# Mutating a nanobody against late lactation protein B-like

The target was late lactation protein B-like from Didelphinae.

Target sequence: MKILFLTIALSLFTILQAGPSITSENMFKDKYYINSIVSSMELLENINVTMSPLTFSQFKDGNMEVTLTSKTSGKCEEMKVKLKKTDDPMKFSVDEGKRDVYITKTSVPDHWIIICEGELHGKQIRVAKLVGPNTYANPLAMKEFKEFIKKEGLGDKRIISPSQEESCTPE

Starting nanobody, numbered sequentially along the chain: DVQLVESGGGLVQPGGSLRLSCAASESYFFGAIMAWYRQGPGEQRELVAVISNVDSTNYADSVKGRFTISRDNAKNMVYLLMSNLRPEDTAVYYCNRVMGDPWGQGTQVTVSS

Computed backbone of the complex, before any changes:
Amino acid sequence: MKILFLTIALSLFTILQAGPSITSENMFKDKYYINSIVSSMELLENINVTMSPLTFSQFKDGNMEVTLTSKTSGKCEEMKVKLKKTDDPMKFSVDEGKRDVYITKTSVPDHWIIICEGELHGKQIRVAKLVGPNTYANPLAMKEFKEFIKKEGLGDKRIISPSQEESCTPE
Amino acid sequence: DVQLVESGGGLVQPGGSLRLSCAASESYFFGAIMAWYRQGPGEQRELVAVISNVDSTNYADSVKGRFTISRDNAKNMVYLLMSNLRPEDTAVYYCNRVMGDPWGQGTQVTVSS
């Protein structure tokens, strides 16, 4: 099995089962963009990245799938990441239990704060992301994100604003 | 499944240079931030250098100015050029995604006079 290791963007995959819509067709039909990223890893604080838009699918069993595209080879490739539901409706297991992902709603519709947690060489690693429907951050959602990361002990970390890659359609 | 193959290590004198190479399957590099790690005797594996999908780089303080990470997406390769090597750079060097799994066998670098 491919381990879809997330760059900062890919470690985020929990969408709440109780998201803006309870139907998978309606809730995840539109593209979503990662507007901002904060990481507890120092070497990632000053790194520029480009991100493709995300498409989410929710299955009847409560599991979810995130789809990404990239034109790295000059040809559109697609990658899908499986998110396994847990007993906590806001928590998903990724990479066969190696990582936990949590989602928090903001007060702004279609804007989410997603936290990925894992361990790297005895150290707890956390990545927080603000996700929304536009390539740029909503100011109120960004304010809520900044308050959130302070509460989580990440307020002294640099916020990264990724550049946005256009989606493509695989053949 | 994914296979990571590191190469280019060896025995070198202090002040010397080595170029490490890392190969992985195409699907493993898909949009990833790639990294070099090292593990010295009796130590935990530590992050040494990272390179993003747009060739943005960063380095641990202990290697800044001496090491250069690069990637070649057409060849699915990541490299680490190590210059002005010191005895404390002696370690097994590994490549992976940041927070990636599985791991290759690594490549041994020994800096000794």

Every structure and outcome here reflects how a computer model saw the interface, and none was measured at the bench.

1. The first design combined p.Val50Met and p.Tyr59Pro in the nanobody's CDR2. Val50 had rested against target Leu43, Leu44 and Ile47, while Tyr59 only grazed Leu43. Computed binding went down. Met50 also reached target Met41, but the binder's Val98 lost Leu44. Methionine may have crowded this hydrophobic patch, or proline may have strained the backbone.

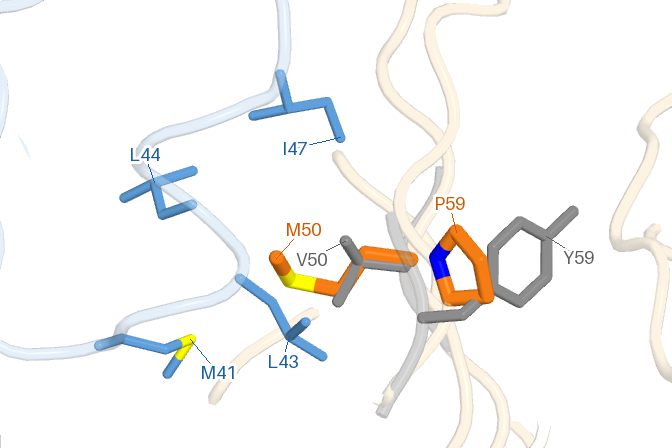
The p.Val50Met and p.Tyr59Pro mutations near target Met41, Leu43, Leu44 and Ile47, with old side chains gray, new ones orange and target residues blue. The close-ups each come from a single predicted structure, whose polar contacts are dashed; the text follows the consensus of the predictions, so the two can differ.

2. Next, p.Tyr59Val was paired with p.Asp101Trp in CDR3, where the aspartate had formed a salt bridge with target Lys98. Predicted affinity was essentially unchanged. Val59 still only brushed target Leu43, and Trp101 lay against Glu96 and Lys98, perhaps making up for the lost charge pair.

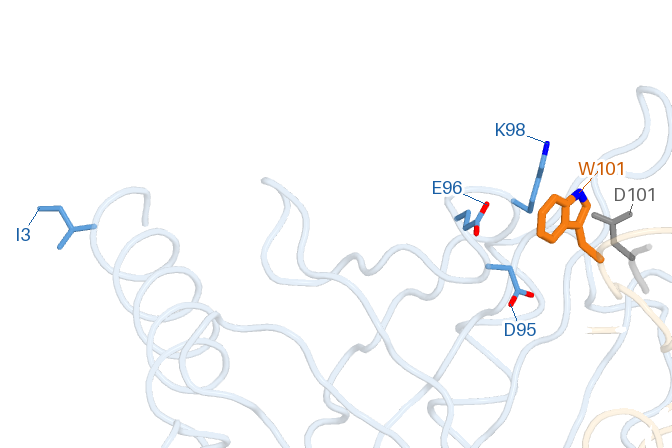
The p.Asp101Trp mutation with target Asp95, Glu96 and Lys98.

3. The mutation p.Ser52Asn replaced a CDR2 serine that touched target Ile47 and hydrogen-bonded to the backbone of Asn48. This design scored far below the parent. The model could not place it reliably, suggesting little room for a larger side chain against this target loop.

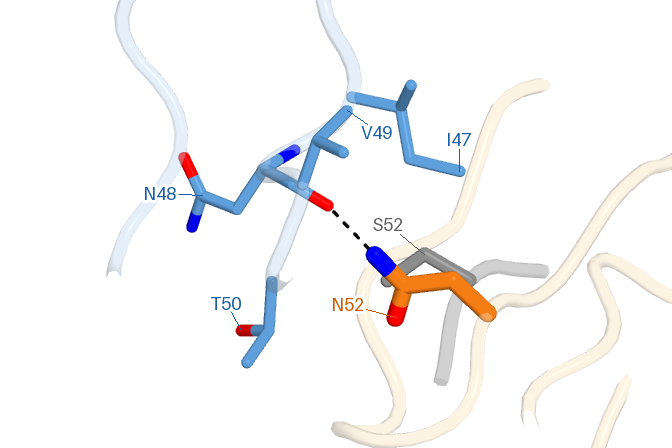
The p.Ser52Asn mutation beside the target loop from Ile47 to Thr50.

4. In CDR1, p.Phe30Ile changed a ring that covered target Leu68, Thr69, Ser70, Glu77 and Met79. With it came p.Val50Asn, at the valine facing target Leu43, Leu44 and Ile47. Computed binding fell steeply, and no dependable binding position emerged. Losing the ring or putting a polar amide among hydrophobic residues could each have been responsible.

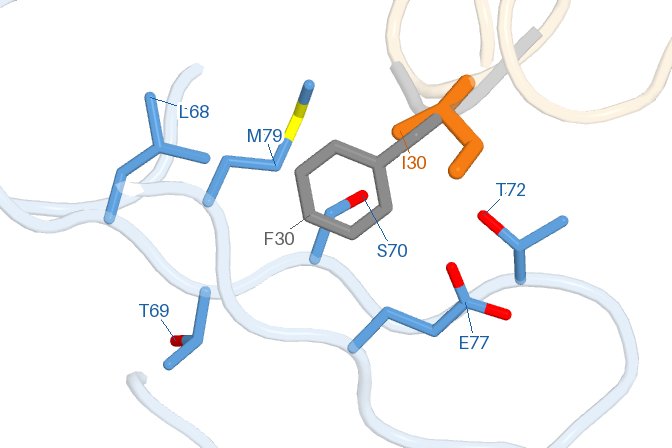
The p.Phe30Ile mutation with target Leu68, Thr69, Ser70, Glu77 and Met79.

5. This design carried p.Ile33Leu in CDR1 and p.Thr57His in CDR2. Ile33 had touched target Leu44 and Val49, whereas Thr57 had no consistent partner. Predicted affinity increased, and the design became the parent. Leu33 added target Ile47, which His57 also skimmed. The nanobody shifted, moving its Glu26 away from the like-charged target Glu77, and its Ser27 hydrogen-bonded there instead. Leucine's shape may have suited the patch better, though neither mutation was tested alone.

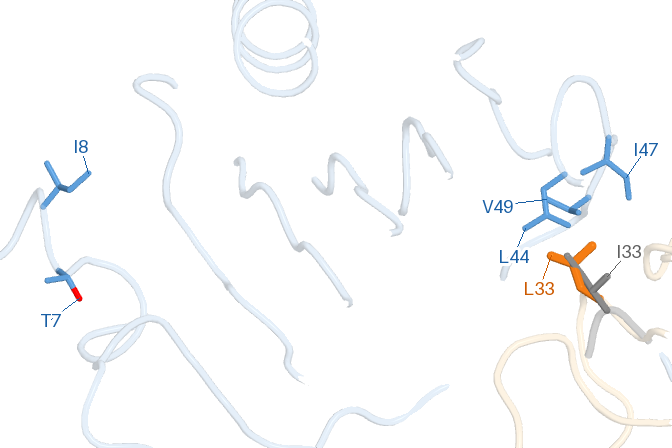
The p.Ile33Leu mutation with target Leu44, Ile47 and Val49.

6. On the new parent, p.Ser52Asn was tried again. The serine now touched target Val49 as well as Ile47 and the Asn48 backbone. The mutation was predicted to diminish binding severely. Once more the complex was uncertain, consistent with a cramped site.

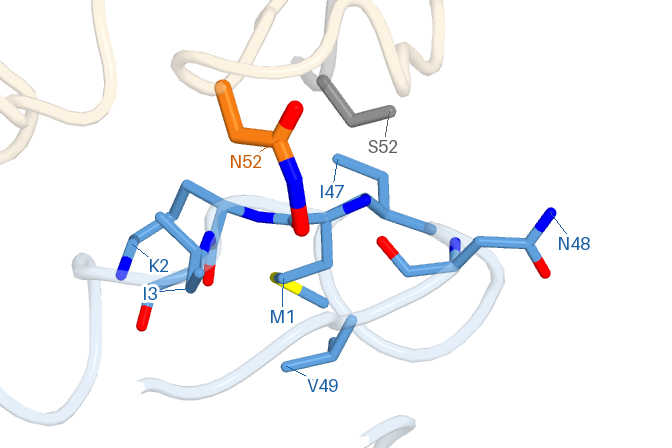
The p.Ser52Asn mutation near target Ile47, Asn48 and Val49.

7. With p.Ser52Val, the same serine gave way to a branched, nonpolar residue. Predicted affinity decreased sharply, and the model found no convincing arrangement. Valine is bulkier and has no hydroxyl to offer the target backbone, either of which could have mattered.

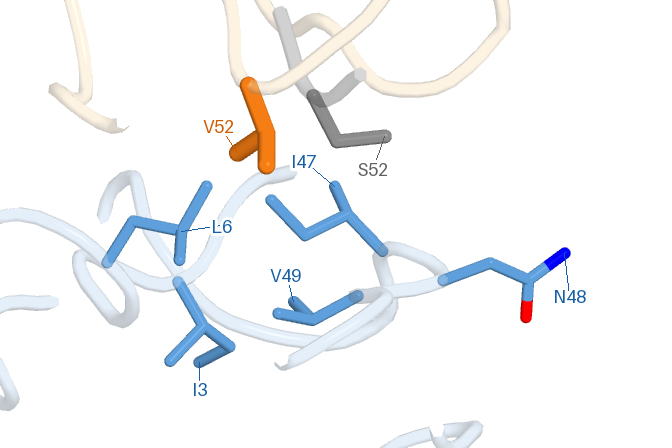
The p.Ser52Val mutation near target Ile47, Asn48 and Val49.

8. Two other serines changed in p.Ser27Asn and p.Ser56Thr. Ser27 in CDR1 had hydrogen-bonded to target Glu77, while Ser56 in CDR2 touched Ile47 and Asn48 and bonded to the latter's backbone. The pair scored well below the parent. Asn27 found no lasting partner. Thr56 kept its hydrogen bond, but both it and the binder's Ser52 lost Ile47, so the added methyl may have disturbed CDR2's fit.

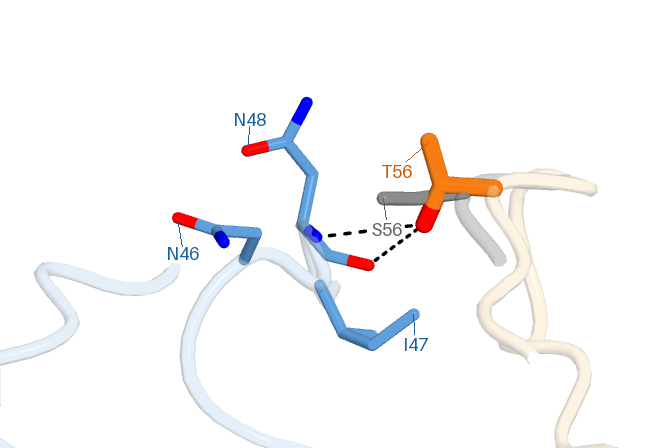
The p.Ser56Thr mutation with target Asn46, Ile47 and Asn48.

9. The mutations p.Ser56Gly and p.Asp101Gly removed one side chain from the target's Asn48 loop and another from a salt bridge with target Lys98, near the like-charged Asp95. Computed binding dropped heavily, leaving no trustworthy model of the complex. Lost contacts and a more flexible backbone were both plausible causes, at either site.

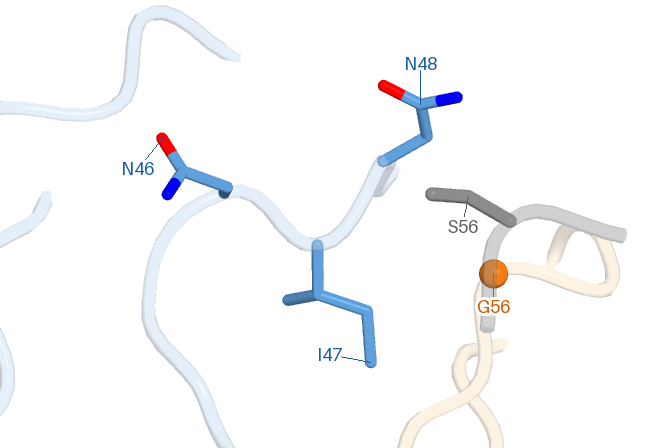
The p.Ser56Gly mutation with target Asn46, Ile47 and Asn48.

10. In CDR2, p.Asn53Tyr replaced an asparagine that lay against target Thr50 and hydrogen-bonded to its backbone. A large decrease in predicted affinity followed. Tyr53 only grazed target Lys71, and the nanobody moved, losing its Asn73 contact with target Thr72. The ring probably could not fit where the compact amide had bonded.

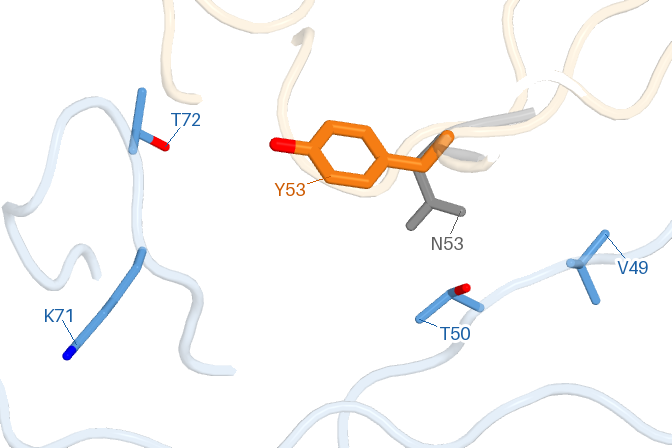
The p.Asn53Tyr mutation among target Val49, Thr50, Lys71 and Thr72.

11. Here p.Ser27Lys accompanied p.Ser52Thr, altering the serines bonded to target Glu77 and the Asn48 backbone, respectively. Together they were predicted to diminish binding greatly. The nanobody shifted, and Lys27 hardly met Glu77 despite its opposite charge. Thr52 kept the backbone bond but lost target Val49. Even one extra methyl may have been too much at 52, although the lysine could share the blame.

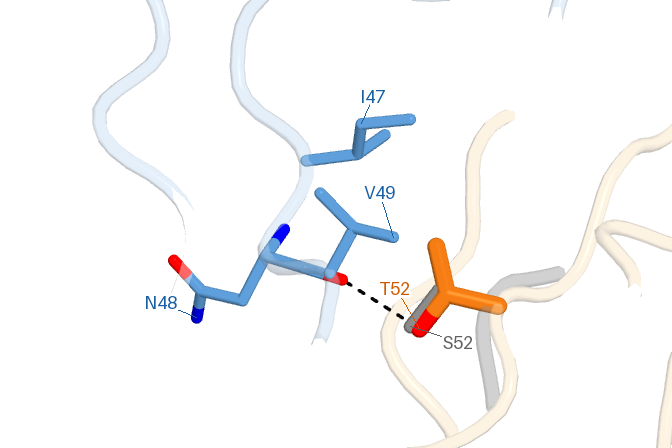
The p.Ser52Thr mutation with target Ile47, Asn48 and Val49.

12. The CDR2 mutation p.Val54Asn changed a residue that leaned on target Asn48. It scored about level with the parent, which was kept. Asn54 touched target Val49 and hydrogen-bonded to Thr50. As the nanobody shifted, its Glu26 gained a salt bridge with target Lys75 but also approached the like-charged Glu77. Gains and losses apparently balanced.

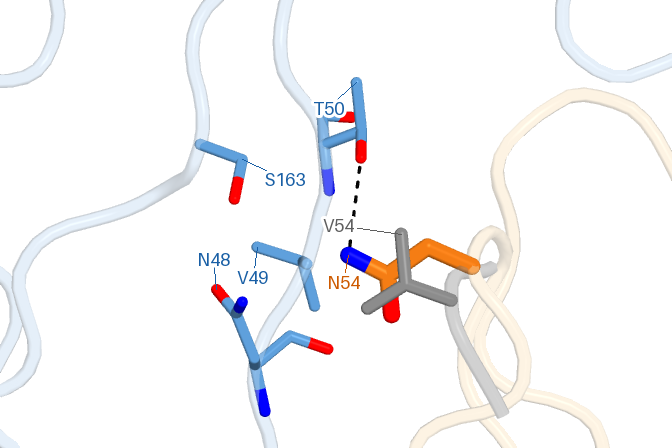
The p.Val54Asn mutation with target Asn48, Val49 and Thr50.

13. In CDR3, p.Val98Trp and p.Met99Trp were made together. Val98 had contacted target Met41 and Leu44, while Met99 touched Ile125 and made a backbone hydrogen bond to target Arg99. Computed binding went down a long way. Trp98 kept the same partners, and Trp99 spread onto target Phe5, Gly118 and Leu120, but the hydrogen bond vanished and CDR2 lost contacts. The two large rings may have levered the nanobody out of position.

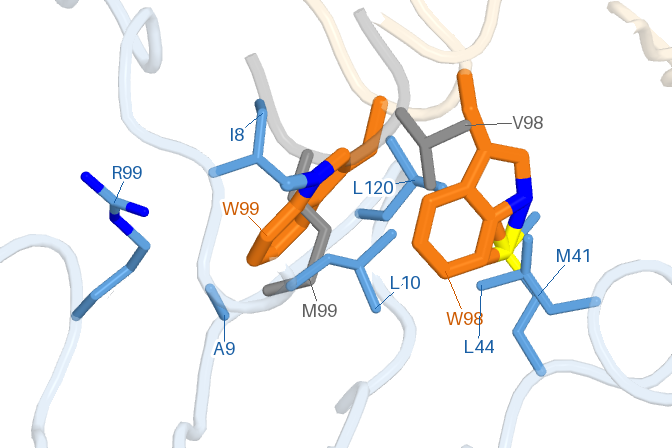
The p.Val98Trp and p.Met99Trp mutations with target Met41, Leu44, Arg99 and Leu120.

14. The mutation p.Ala32Val enlarged a CDR1 residue that had only just reached target Val49, Thr50 and Met51. It was predicted to boost binding and was carried into the new parent. Val32 nestled against Val49 and Met51, probably filling a hydrophobic gap. The binder's Phe29 also gained contacts with target Thr69, Ser70 and Glu77, while its Ser27 let go of Glu77.

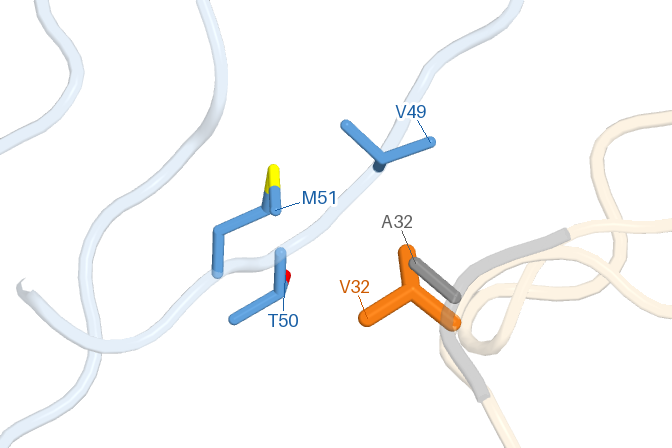
The p.Ala32Val mutation with target Val49, Thr50 and Met51.

15. With p.Phe29Lys, CDR1 gave up a ring lying across two target strands, Leu68 to Ser70 and Glu77 to Met79. Computed binding held roughly steady, and the parent stayed. Lys29 hydrogen-bonded to the backbone of target Glu78, while several other contacts disappeared. The contacts did not explain why this cost so little.

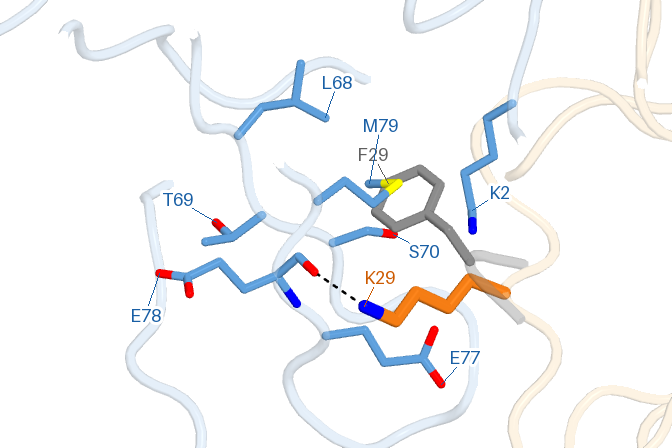
The p.Phe29Lys mutation with target Leu68 to Ser70 and Glu77 to Met79.

16. In CDR2, p.Ser56Thr was joined by p.Asn58Lys. Ser56 had sat against target Ile47 and Asn48, and Asn58 had hydrogen-bonded to the backbones of Leu43 and Glu45. Predicted affinity decreased greatly. Thr56 again lost Ile47, and Lys58 reached Asn46 but kept only the Glu45 bond. Either could have loosened the close fit along the target backbone.

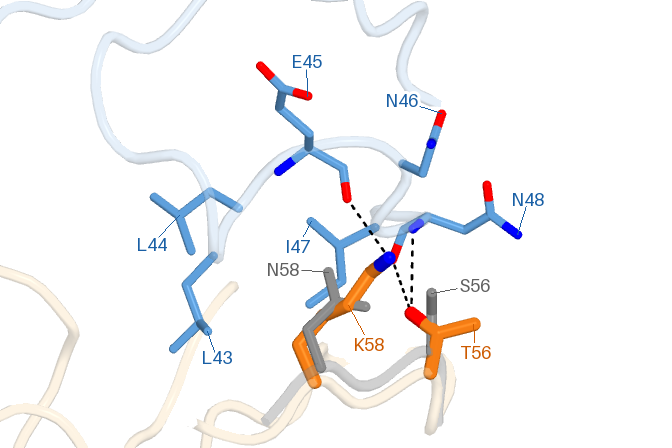
The p.Ser56Thr and p.Asn58Lys mutations along target Leu43 to Asn48.

17. The mutation p.Val54Tyr put an aromatic ring in place of the valine touching target Asn48. The design scored far below the parent. Tyr54 added target Val49, but the binder's Phe30 lost its backbone hydrogen bond to target Glu77. Since asparagine had been tolerated here on the previous parent, bulk seemed a likelier problem than polarity.

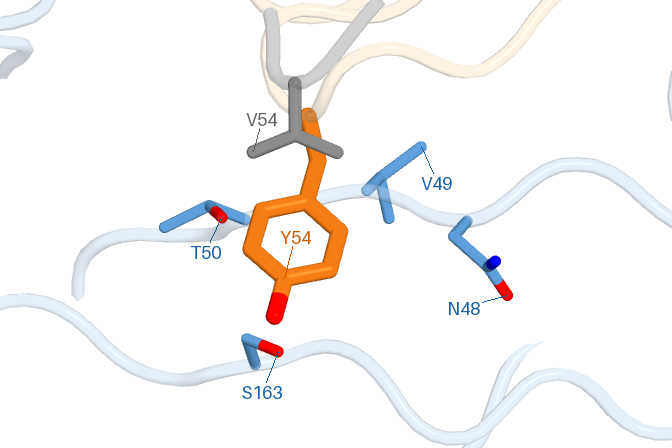
The p.Val54Tyr mutation with target Asn48, Val49 and Thr50.

The best design overall was number 14, carrying p.Ala32Val, p.Ile33Leu and p.Thr57His. Its predicted affinity was far above that of the starting nanobody, and its interface was modelled with confidence.

Final sequence: DVQLVESGGGLVQPGGSLRLSCAASESYFFGVLMAWYRQGPGEQRELVAVISNVDSHNYADSVKGRFTISRDNAKNMVYLLMSNLRPEDTAVYYCNRVMGDPWGQGTQVTVSS

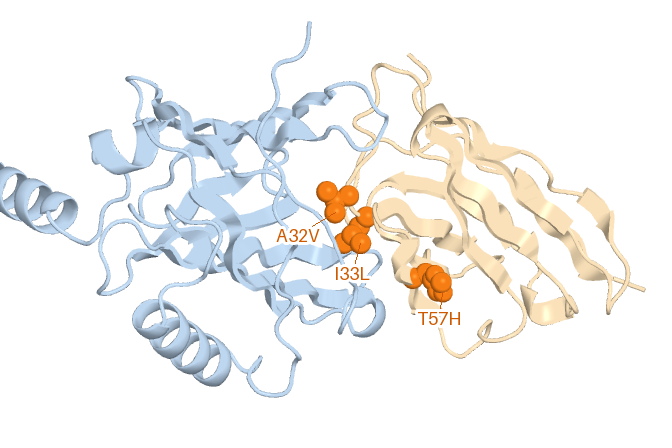
The whole final complex, with the target pale blue, the nanobody pale orange and the side chains that differ from the start as orange spheres.

The predictions favored medium-sized aliphatic side chains against the target's hydrophobic patch of Leu43, Leu44, Ile47, Val49 and Met51. On the binder these were Val32, Leu33 and Val50, with only Val32's benefit shown in isolation. Along the target backbone from Leu43 to Thr50, the predictions favored compact hydrogen-bonding residues: binder Ser52, Asn53, Ser56 and Asn58. The evidence was firmest for Ser52, while 56 and 58 were only changed alongside other positions.

Binder Phe29 and Phe30 met the target strands around Glu77, Val98 and Met99 met target Met41 and Ile125, and framework residues met His121. There was some latitude, with lysine tolerated at binder position 29, asparagine at 54, and valine at 59 together with tryptophan at 101. The models argued against enlarging Ser52, placing tyrosine at 53 or 54, or putting tryptophans at both 98 and 99. On this target, they favored filling a small hydrophobic gap while leaving CDR2's backbone hydrogen bonds undisturbed.